Substitutions in an antibody Fv against an AsnC family regulator

The target is an AsnC family transcriptional regulator from Nitrosopumilus sp. b1: MIGAYVLLNCKKGNEKKITELLKQIKEVKEAQCIDGPYNLIIKLESESKEKLHRVITWKIRKLEDVKATFTLRYDEESDACEDF

The starting antibody Fv is: VH: QVQLKESGPGLVAPSQSLSITCTVSGFSLSETPGNWVRQPPEKGLEWLGMIDDDGDTQYNSALKSRLSITKDNSKSQVFLKMNSLQTDDTARYYCAMDHDYLQLQYWGQGTLVTVSA VL: NIMMTQSPSSLAVSAGEKVTMSCKSSQSLDEGQVLFIDLAWYQQKPGQSPKLLIYWADNLVSGVPDRFTGSGSGTDFTLTINSVQTEDLAVYYCHQDFAHSTFGGGTKLEIK

A model of the two together, with the target as the first chain:
């Protein structure tokens, strides 16, 4: 599984609506309101780097009330992480 | 062998609706998003919208109120409907596919639609 | 919407010359630890459909000559043709699909 956290800047007042939409996406495993310059965080998981990326572009960034996103990616327990 | 072919009306009167069909062979629409792009004569490319492998749509915001994209996976067809056509909607209309999530690798030859009074 | 600005709008060169063309986006196409940069280059020869040359900013499509090179990040992207051939006569479009899709206005390449 390939994973990423995505921080979202959603239009104020629409956080609950956007959270409910995001939770319906198969790859979205968690969605929470947060405080700060970004007001939502979601956790994504997929078997493919390409599909994960397209969930971000096609399903998340298409939403009019999502003003900005910031991606924090990780690989689950991969050799890349063990080099730290 | 992947092939895309657009089929449309050719000539349309102003204020009428446009319907174009893209027929796909060589892969499954349930795995590949369909995109619509148009090009007015001697002008650039304009993205109209897409339908993804899950059936979710997105549209060019300037045209969203006039566009509808649907598909029929069993017929291997993607459909474009555009309402309230005007003469500046005259263009070649292409379907294009995002193969393996690697941007628009496959294009049809396009179908010319002329909007004339 | 993300605006894509290409320059120059046209240019003419002799065969064998190096060509560089620019594409600038109105906002960055790489936010955070990006998986891929959502920038593509398409070639459209006269009377033909567009053809994908470069995906994810710098990846050459299989079968495209290696004289074509894509580069850039953030808001600034470049397509380079190292030694232009007569068959490279075309309009070149950059394209983003970071958020909805938009194409640049195109750069027309002519061969003297």

The site spans a helical stretch from Lys49 to Lys59, including Arg54 and Trp58, a loop bearing Arg61 and Lys62, and a strand from Thr69 to Arg73. Binder residues carry the prefix HC (heavy chain) or LC (light chain) and are numbered sequentially along each chain; unprefixed residues are the target's. Every structure and every effect on binding here is computed, not measured.

HC Pro33 rests against Trp58. What follows from changing HC Pro33 to Val?

The variant is predicted to bind worse than the start and is dropped. Valine still meets Trp58, but Arg54 loses its salt bridges to HC Asp98, LC Asp38 and LC Asp97, pairing with HC Asp53 instead. The rigid proline may help keep that network aligned.

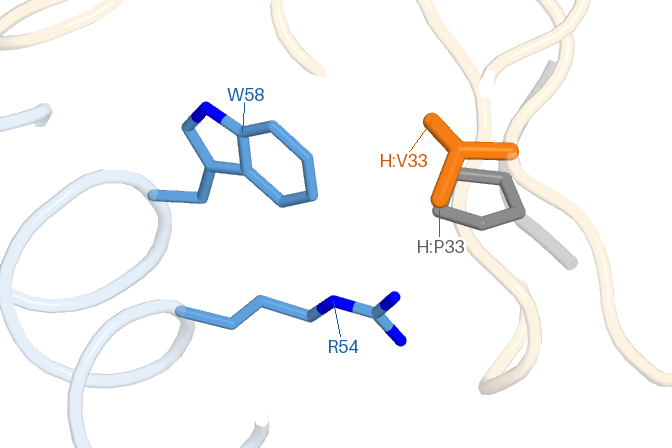
HC Pro33 to Val, with the old side chain gray, the new one orange, and target Arg54 and Trp58 blue. Throughout, dashed lines are the polar contacts of just the one model drawn; the description keeps to bonds found in a majority of the models.

LC Leu35 touches Lys49, Leu52, His53 and Arg73. How does LC Leu35 to Asp fare?

This substitution is expected to help, and the variant becomes the current lead. Aspartate gives up Leu52 and His53, stays against Lys49 and forms a salt bridge with Arg73. A carboxylate probably suits these positive neighbors better than a hydrocarbon does.

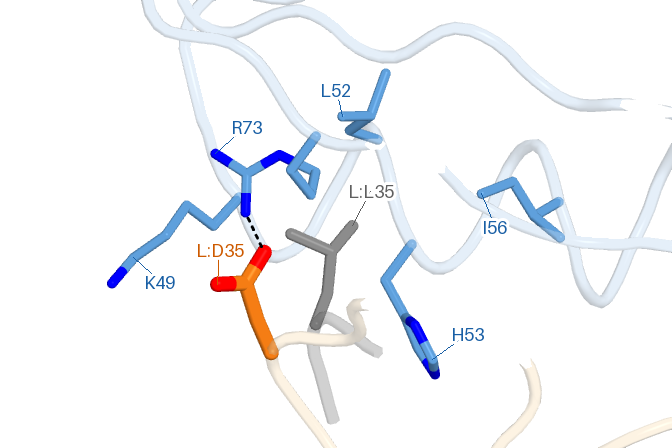
LC Leu35 to Asp, with target Lys49, Leu52, His53 and Arg73.

LC Gly32 grazes Phe70 and Thr71, while LC Phe36 lies against Lys49, Glu50 and His53. What happens with LC Gly32 to Gln plus LC Phe36 to Leu?

Predicted binding is far worse than for the current lead. Glutamine adds no real contact, leucine retains only His53, and the bridge from LC Asp35 to Arg73 disappears. Losing the broad aromatic ring is a plausible cause, though the two effects cannot be separated.

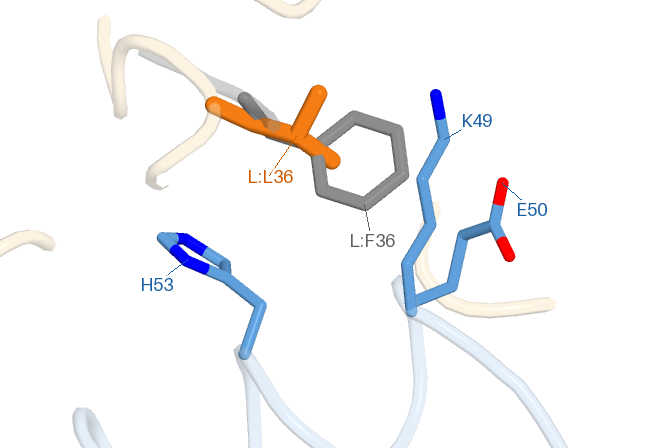
LC Phe36 to Leu, with target Lys49, Glu50 and His53.

HC Asp52 forms a salt bridge with Lys59. Does lengthening HC Asp52 to Glu matter?

Little change in binding is expected, so the current lead stays. Glutamate keeps the bridge and also leans on Trp58 and Lys59, suggesting that either length can deliver the charge.

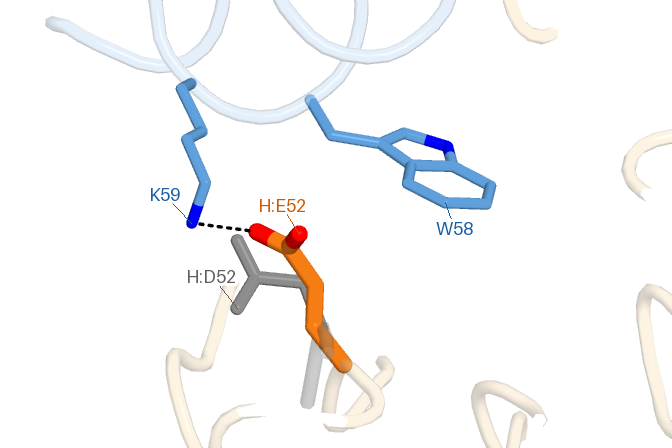
HC Asp52 to Glu, with target Trp58 and Lys59.

HC Tyr101 contacts Glu50, Lys51, Arg54 and Trp58. What does HC Tyr101 to Lys do?

It is expected to hurt badly. Lysine finds no stable contact, and Arg54 loses its bridges to HC Asp98 and LC Asp97. A flexible cation probably cannot replace a ring spread across the helix, and Lys51 and Arg54 may repel it.

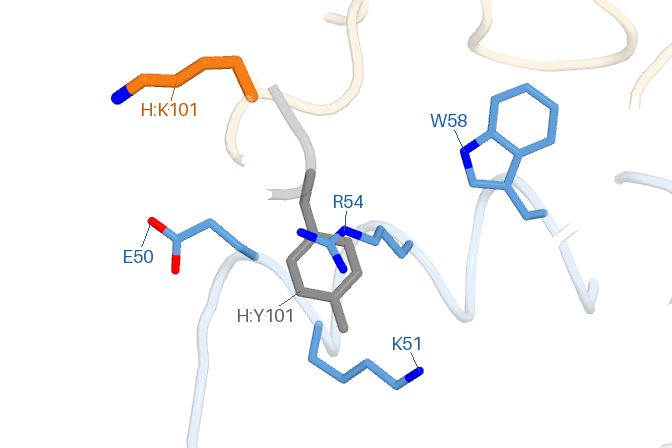
HC Tyr101 to Lys, with target Glu50, Lys51, Arg54 and Trp58.

HC Asp98 pairs with Arg54 and touches Trp58. What comes of changing HC Asp98 to Gln?

The variant is predicted to bind about as well as the current lead and is not kept. Glutamine holds on to Trp58 but loses the bridge, while the HC Leu102 backbone gains a hydrogen bond to Arg54, which may compensate.

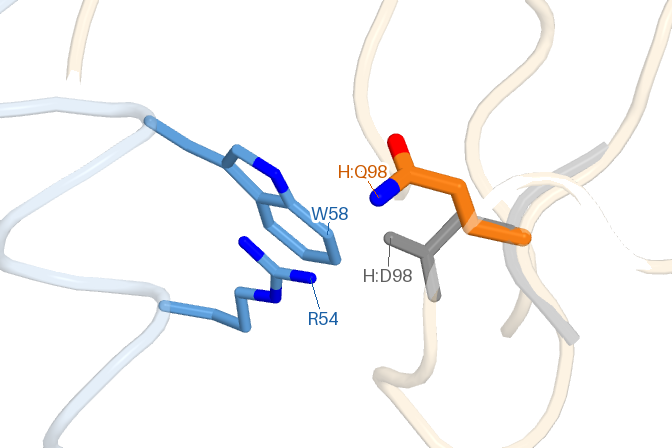
HC Asp98 to Gln, with target Arg54 and Trp58.

HC Pro33 sits against Trp58, and HC Gln58 against Lys62. How do HC Pro33 to His and HC Gln58 to Lys fare together?

The pair is predicted to bind much worse. Histidine keeps Trp58 and hydrogen bonds to Arg54, and lysine still meets Lys62, but HC Tyr101 parts from Trp58. Crowding by histidine or repulsion between the lysines could be responsible.

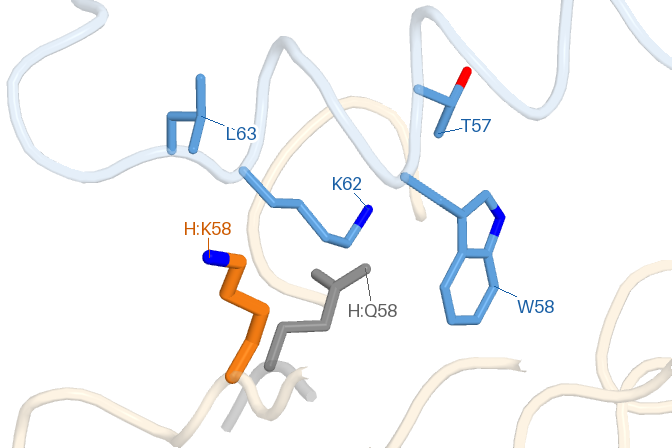
HC Gln58 to Lys, with target Thr57, Trp58, Lys62 and Leu63.

HC Asp53 makes a salt bridge to Lys51. What is the effect of HC Asp53 to Asn?

Predicted binding hardly moves, and the current lead stands. Asparagine loses the bridge and only brushes Trp58, so this charge pair seems to contribute little.

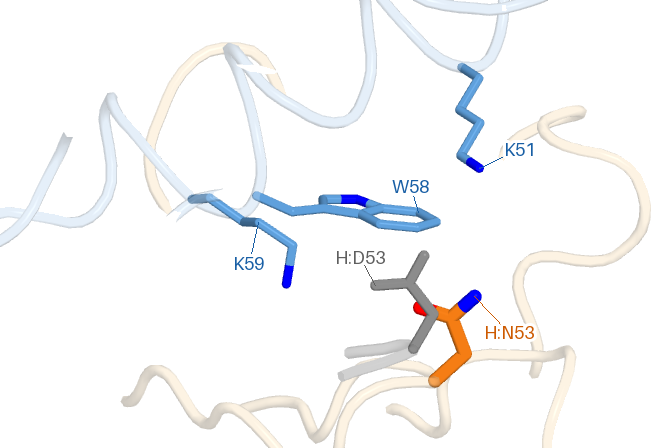
HC Asp53 to Asn, with target Lys51, Trp58 and Lys59.

In the current lead, HC Asp56 only skims Lys59 and Lys62, while LC Phe98 lies against Arg61 and binds it through a backbone hydrogen bond. What about HC Asp56 to Ser with LC Phe98 to His?

Together they are expected to hurt greatly. Serine has no lasting contact. Histidine preserves both interactions with Arg61, but LC Ala99 leaves that arginine and LC Glu31 loses its hydrogen bond to the Thr69 backbone. Reduced negative charge or shifted light-chain loops may contribute, though the contacts do not explain so large a drop.

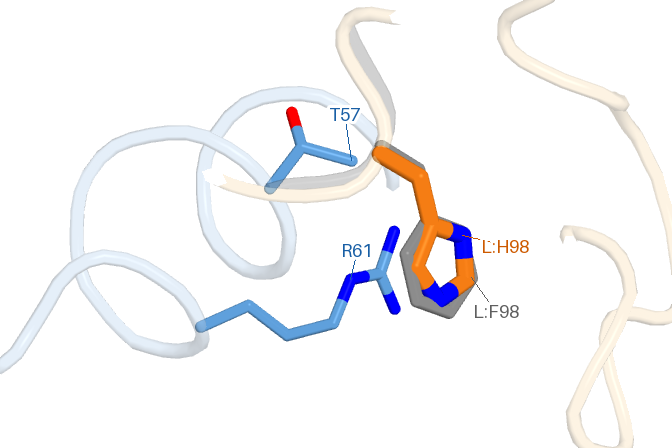
LC Phe98 to His, with target Thr57 and Arg61.

HC Asp53 still pairs with Lys51. How does HC Asp53 to Gln compare?

No real difference in binding is predicted, and aspartate stays. Like asparagine, glutamine gives up the bridge and just grazes Trp58, further evidence that the bridge is dispensable.

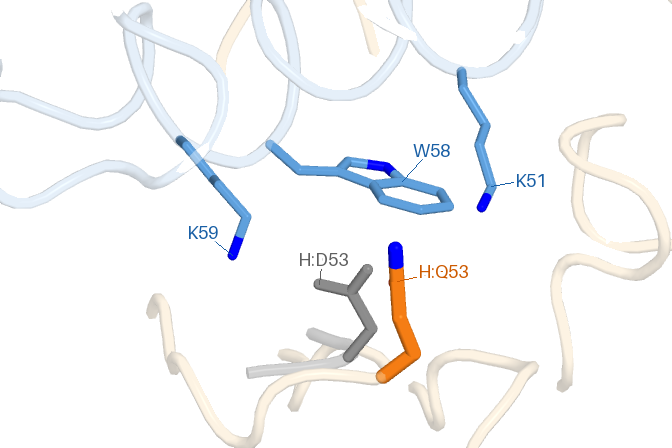
HC Asp53 to Gln, with target Lys51, Trp58 and Lys59.

HC Tyr101 covers Glu50, Lys51, Arg54 and Trp58, and LC Phe98 holds Arg61. What results from HC Tyr101 to Asn with LC Phe98 to Trp?

This variant is predicted to bind worse. Asparagine reaches only Arg54, and tryptophan touches Arg61 without the backbone hydrogen bond. Either the reduced cover on the helix or the missing bond could account for it.

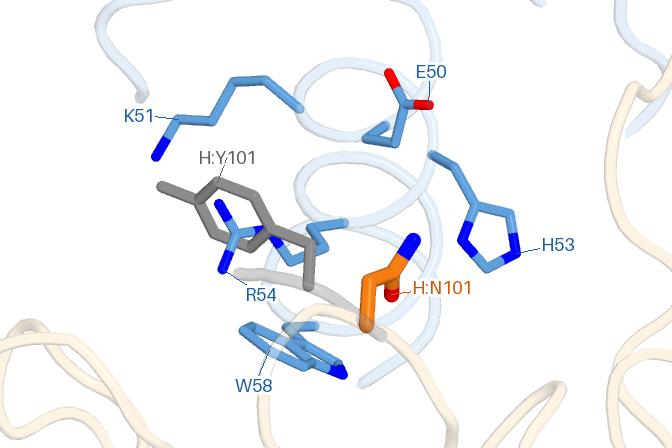
HC Tyr101 to Asn, with target Glu50, Lys51, Arg54 and Trp58.

Starting from those same contacts, what do HC Tyr101 to Ile and LC Phe98 to Glu do?

Much worse binding is predicted. Glutamate forms a salt bridge with Arg61 but loses the backbone bond, and isoleucine makes no settled contact. The new charge pair apparently cannot make up for what the aromatic residues supply.

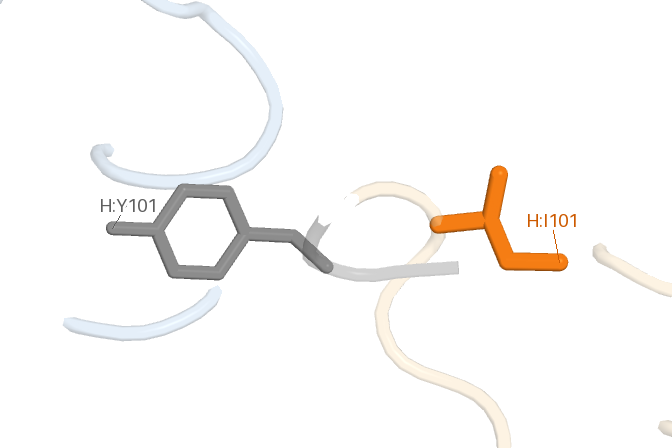
HC Tyr101 to Ile, with the old binder laid onto the new pose.

LC Asp35 touches Lys49 and pairs with Arg73, and LC Phe36 meets Lys49, Glu50 and His53. What follows from LC Asp35 to Glu plus LC Phe36 to Pro?

The combination is expected to hurt. Glutamate keeps the bridge, touches Thr71 and hydrogen bonds to His53, but proline contacts only His53, and LC Gln33 loses its backbone pairing with Thr71. As with leucine, the missing aromatic ring is a suspect, and proline may also reshape the loop.

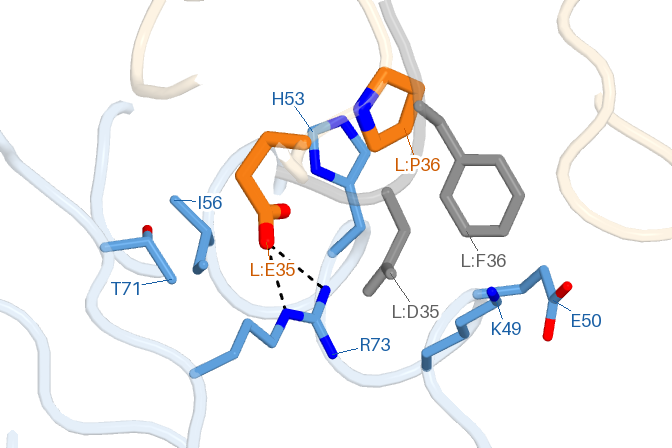
LC Asp35 to Glu and LC Phe36 to Pro, with target Lys49, Glu50, His53, Thr71 and Arg73.

LC Ala99 nestles against Arg61. How does LC Ala99 to Gly fare?

It is predicted to bind worse. Glycine loses the contact, and LC Glu31 shifts its hydrogen bonding from Thr69 toward Phe70 and Thr71. Removing the methyl group may leave the loop too flexible.

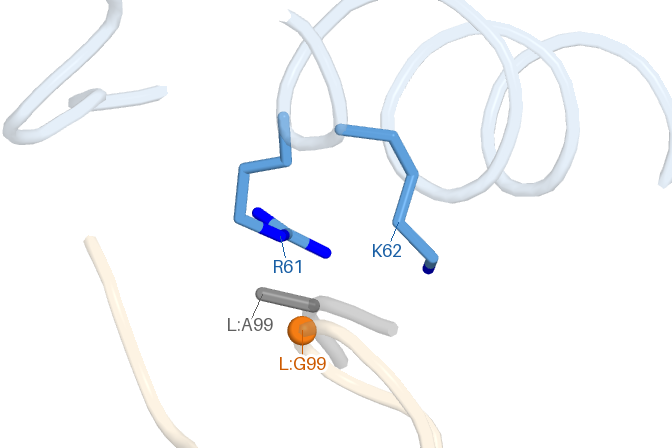
LC Ala99 to Gly, with target Arg61 and Lys62.

HC Leu102 has no regular target contact, while LC Glu31 hydrogen bonds to the backbones of Thr69 and Thr71. What happens with HC Leu102 to Thr and LC Glu31 to Asp?

The variant is predicted to bind better and becomes the current lead. The HC Thr102 backbone hydrogen bonds to Arg54. LC Asp31 leaves Thr69, forms a salt bridge with Arg61 and adds a hydrogen bond to Thr71, while LC Gln33 trades its backbone pairing with Thr71 for bonds to His53 and Arg73. The shorter acid may seat this loop more favorably, but neither substitution is tested alone.

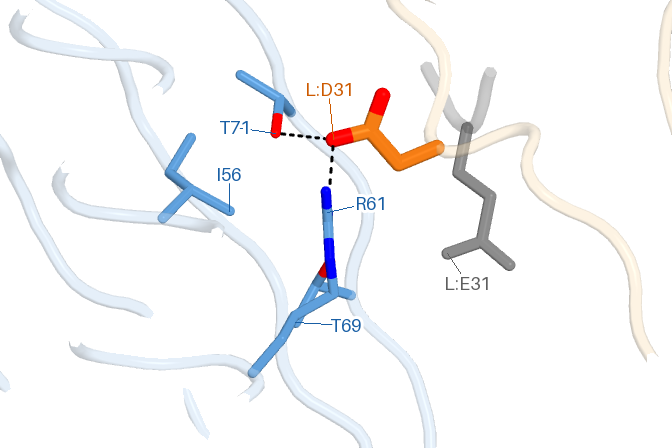
LC Glu31 to Asp, with target Arg61, Thr69 and Thr71.

HC Asp98 now pairs with Arg54 without touching Trp58. What does HC Asp98 to Gln do in this setting?

It is expected to neither help nor hurt, and is not kept. Glutamine exchanges the bridge for contact with Trp58, probably tolerable because Arg54 has other acidic partners.

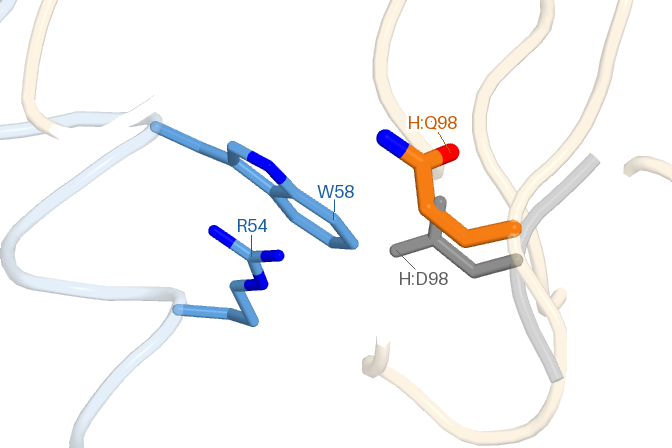
HC Asp98 to Gln, with target Arg54 and Trp58.

HC Asp98 bridges to Arg54, and HC His99 has no consistent target contact. What comes of HC Asp98 to Gln together with HC His99 to Thr?

Worse binding is predicted. Glutamine touches and hydrogen bonds to Trp58, and threonine stays off the target. However, HC Tyr101 and HC Thr102 lose their backbone bonds to Arg54, and the tyrosine leaves Trp58. Since glutamine alone makes little difference, threonine is implicated, by itself or in combination, perhaps through a change in loop shape.

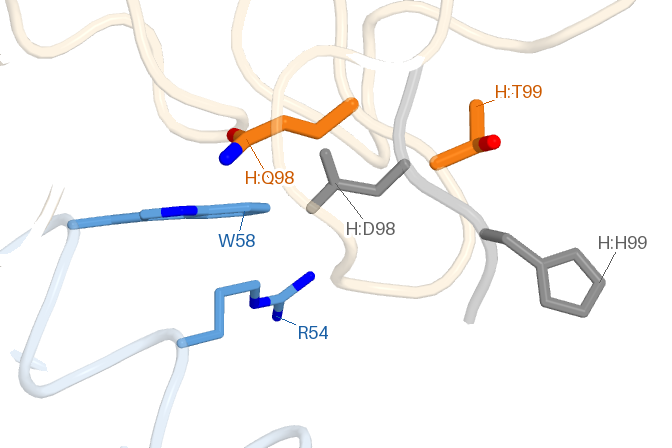
HC Asp98 to Gln and HC His99 to Thr, with target Arg54 and Trp58.

The best design overall carries LC Leu35 to Asp, LC Glu31 to Asp and HC Leu102 to Thr. It has a confidently modelled interface and is predicted to bind better than the start: VH: QVQLKESGPGLVAPSQSLSITCTVSGFSLSETPGNWVRQPPEKGLEWLGMIDDDGDTQYNSALKSRLSITKDNSKSQVFLKMNSLQTDDTARYYCAMDHDYTQLQYWGQGTLVTVSA VL: NIMMTQSPSSLAVSAGEKVTMSCKSSQSLDDGQVDFIDLAWYQQKPGQSPKLLIYWADNLVSGVPDRFTGSGSGTDFTLTINSVQTEDLAVYYCHQDFAHSTFGGGTKLEIK

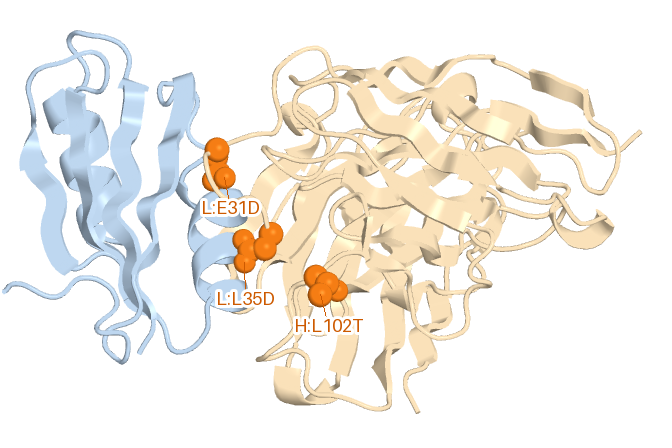
The final complex, with the target pale blue, the binder pale orange and the side chains that differ from the start as orange spheres.

The predictions favor well-placed acids against this basic site: LC Asp35 between Lys49 and Arg73, LC Asp31, LC Asp38 and LC Asp97 around Arg61 and Arg54, and either Asp or Glu at HC 52 facing Lys59. Not every salt bridge matters, since HC 53 and HC 98 accept neutral amides.

They also favor keeping the aromatic HC Tyr101 and LC Phe36 on the helix and LC Phe98 on Arg61, though only the tyrosine is replaced in isolation. HC Pro33 beside Trp58, and backbone bonds from HC Tyr101 and HC Thr102 to Arg54, round out the preferred interface. The predictions argue against stripping those rings, placing lysine beside the target's positive residues, and disturbing residues that may shape the loops, such as LC Ala99 and HC His99.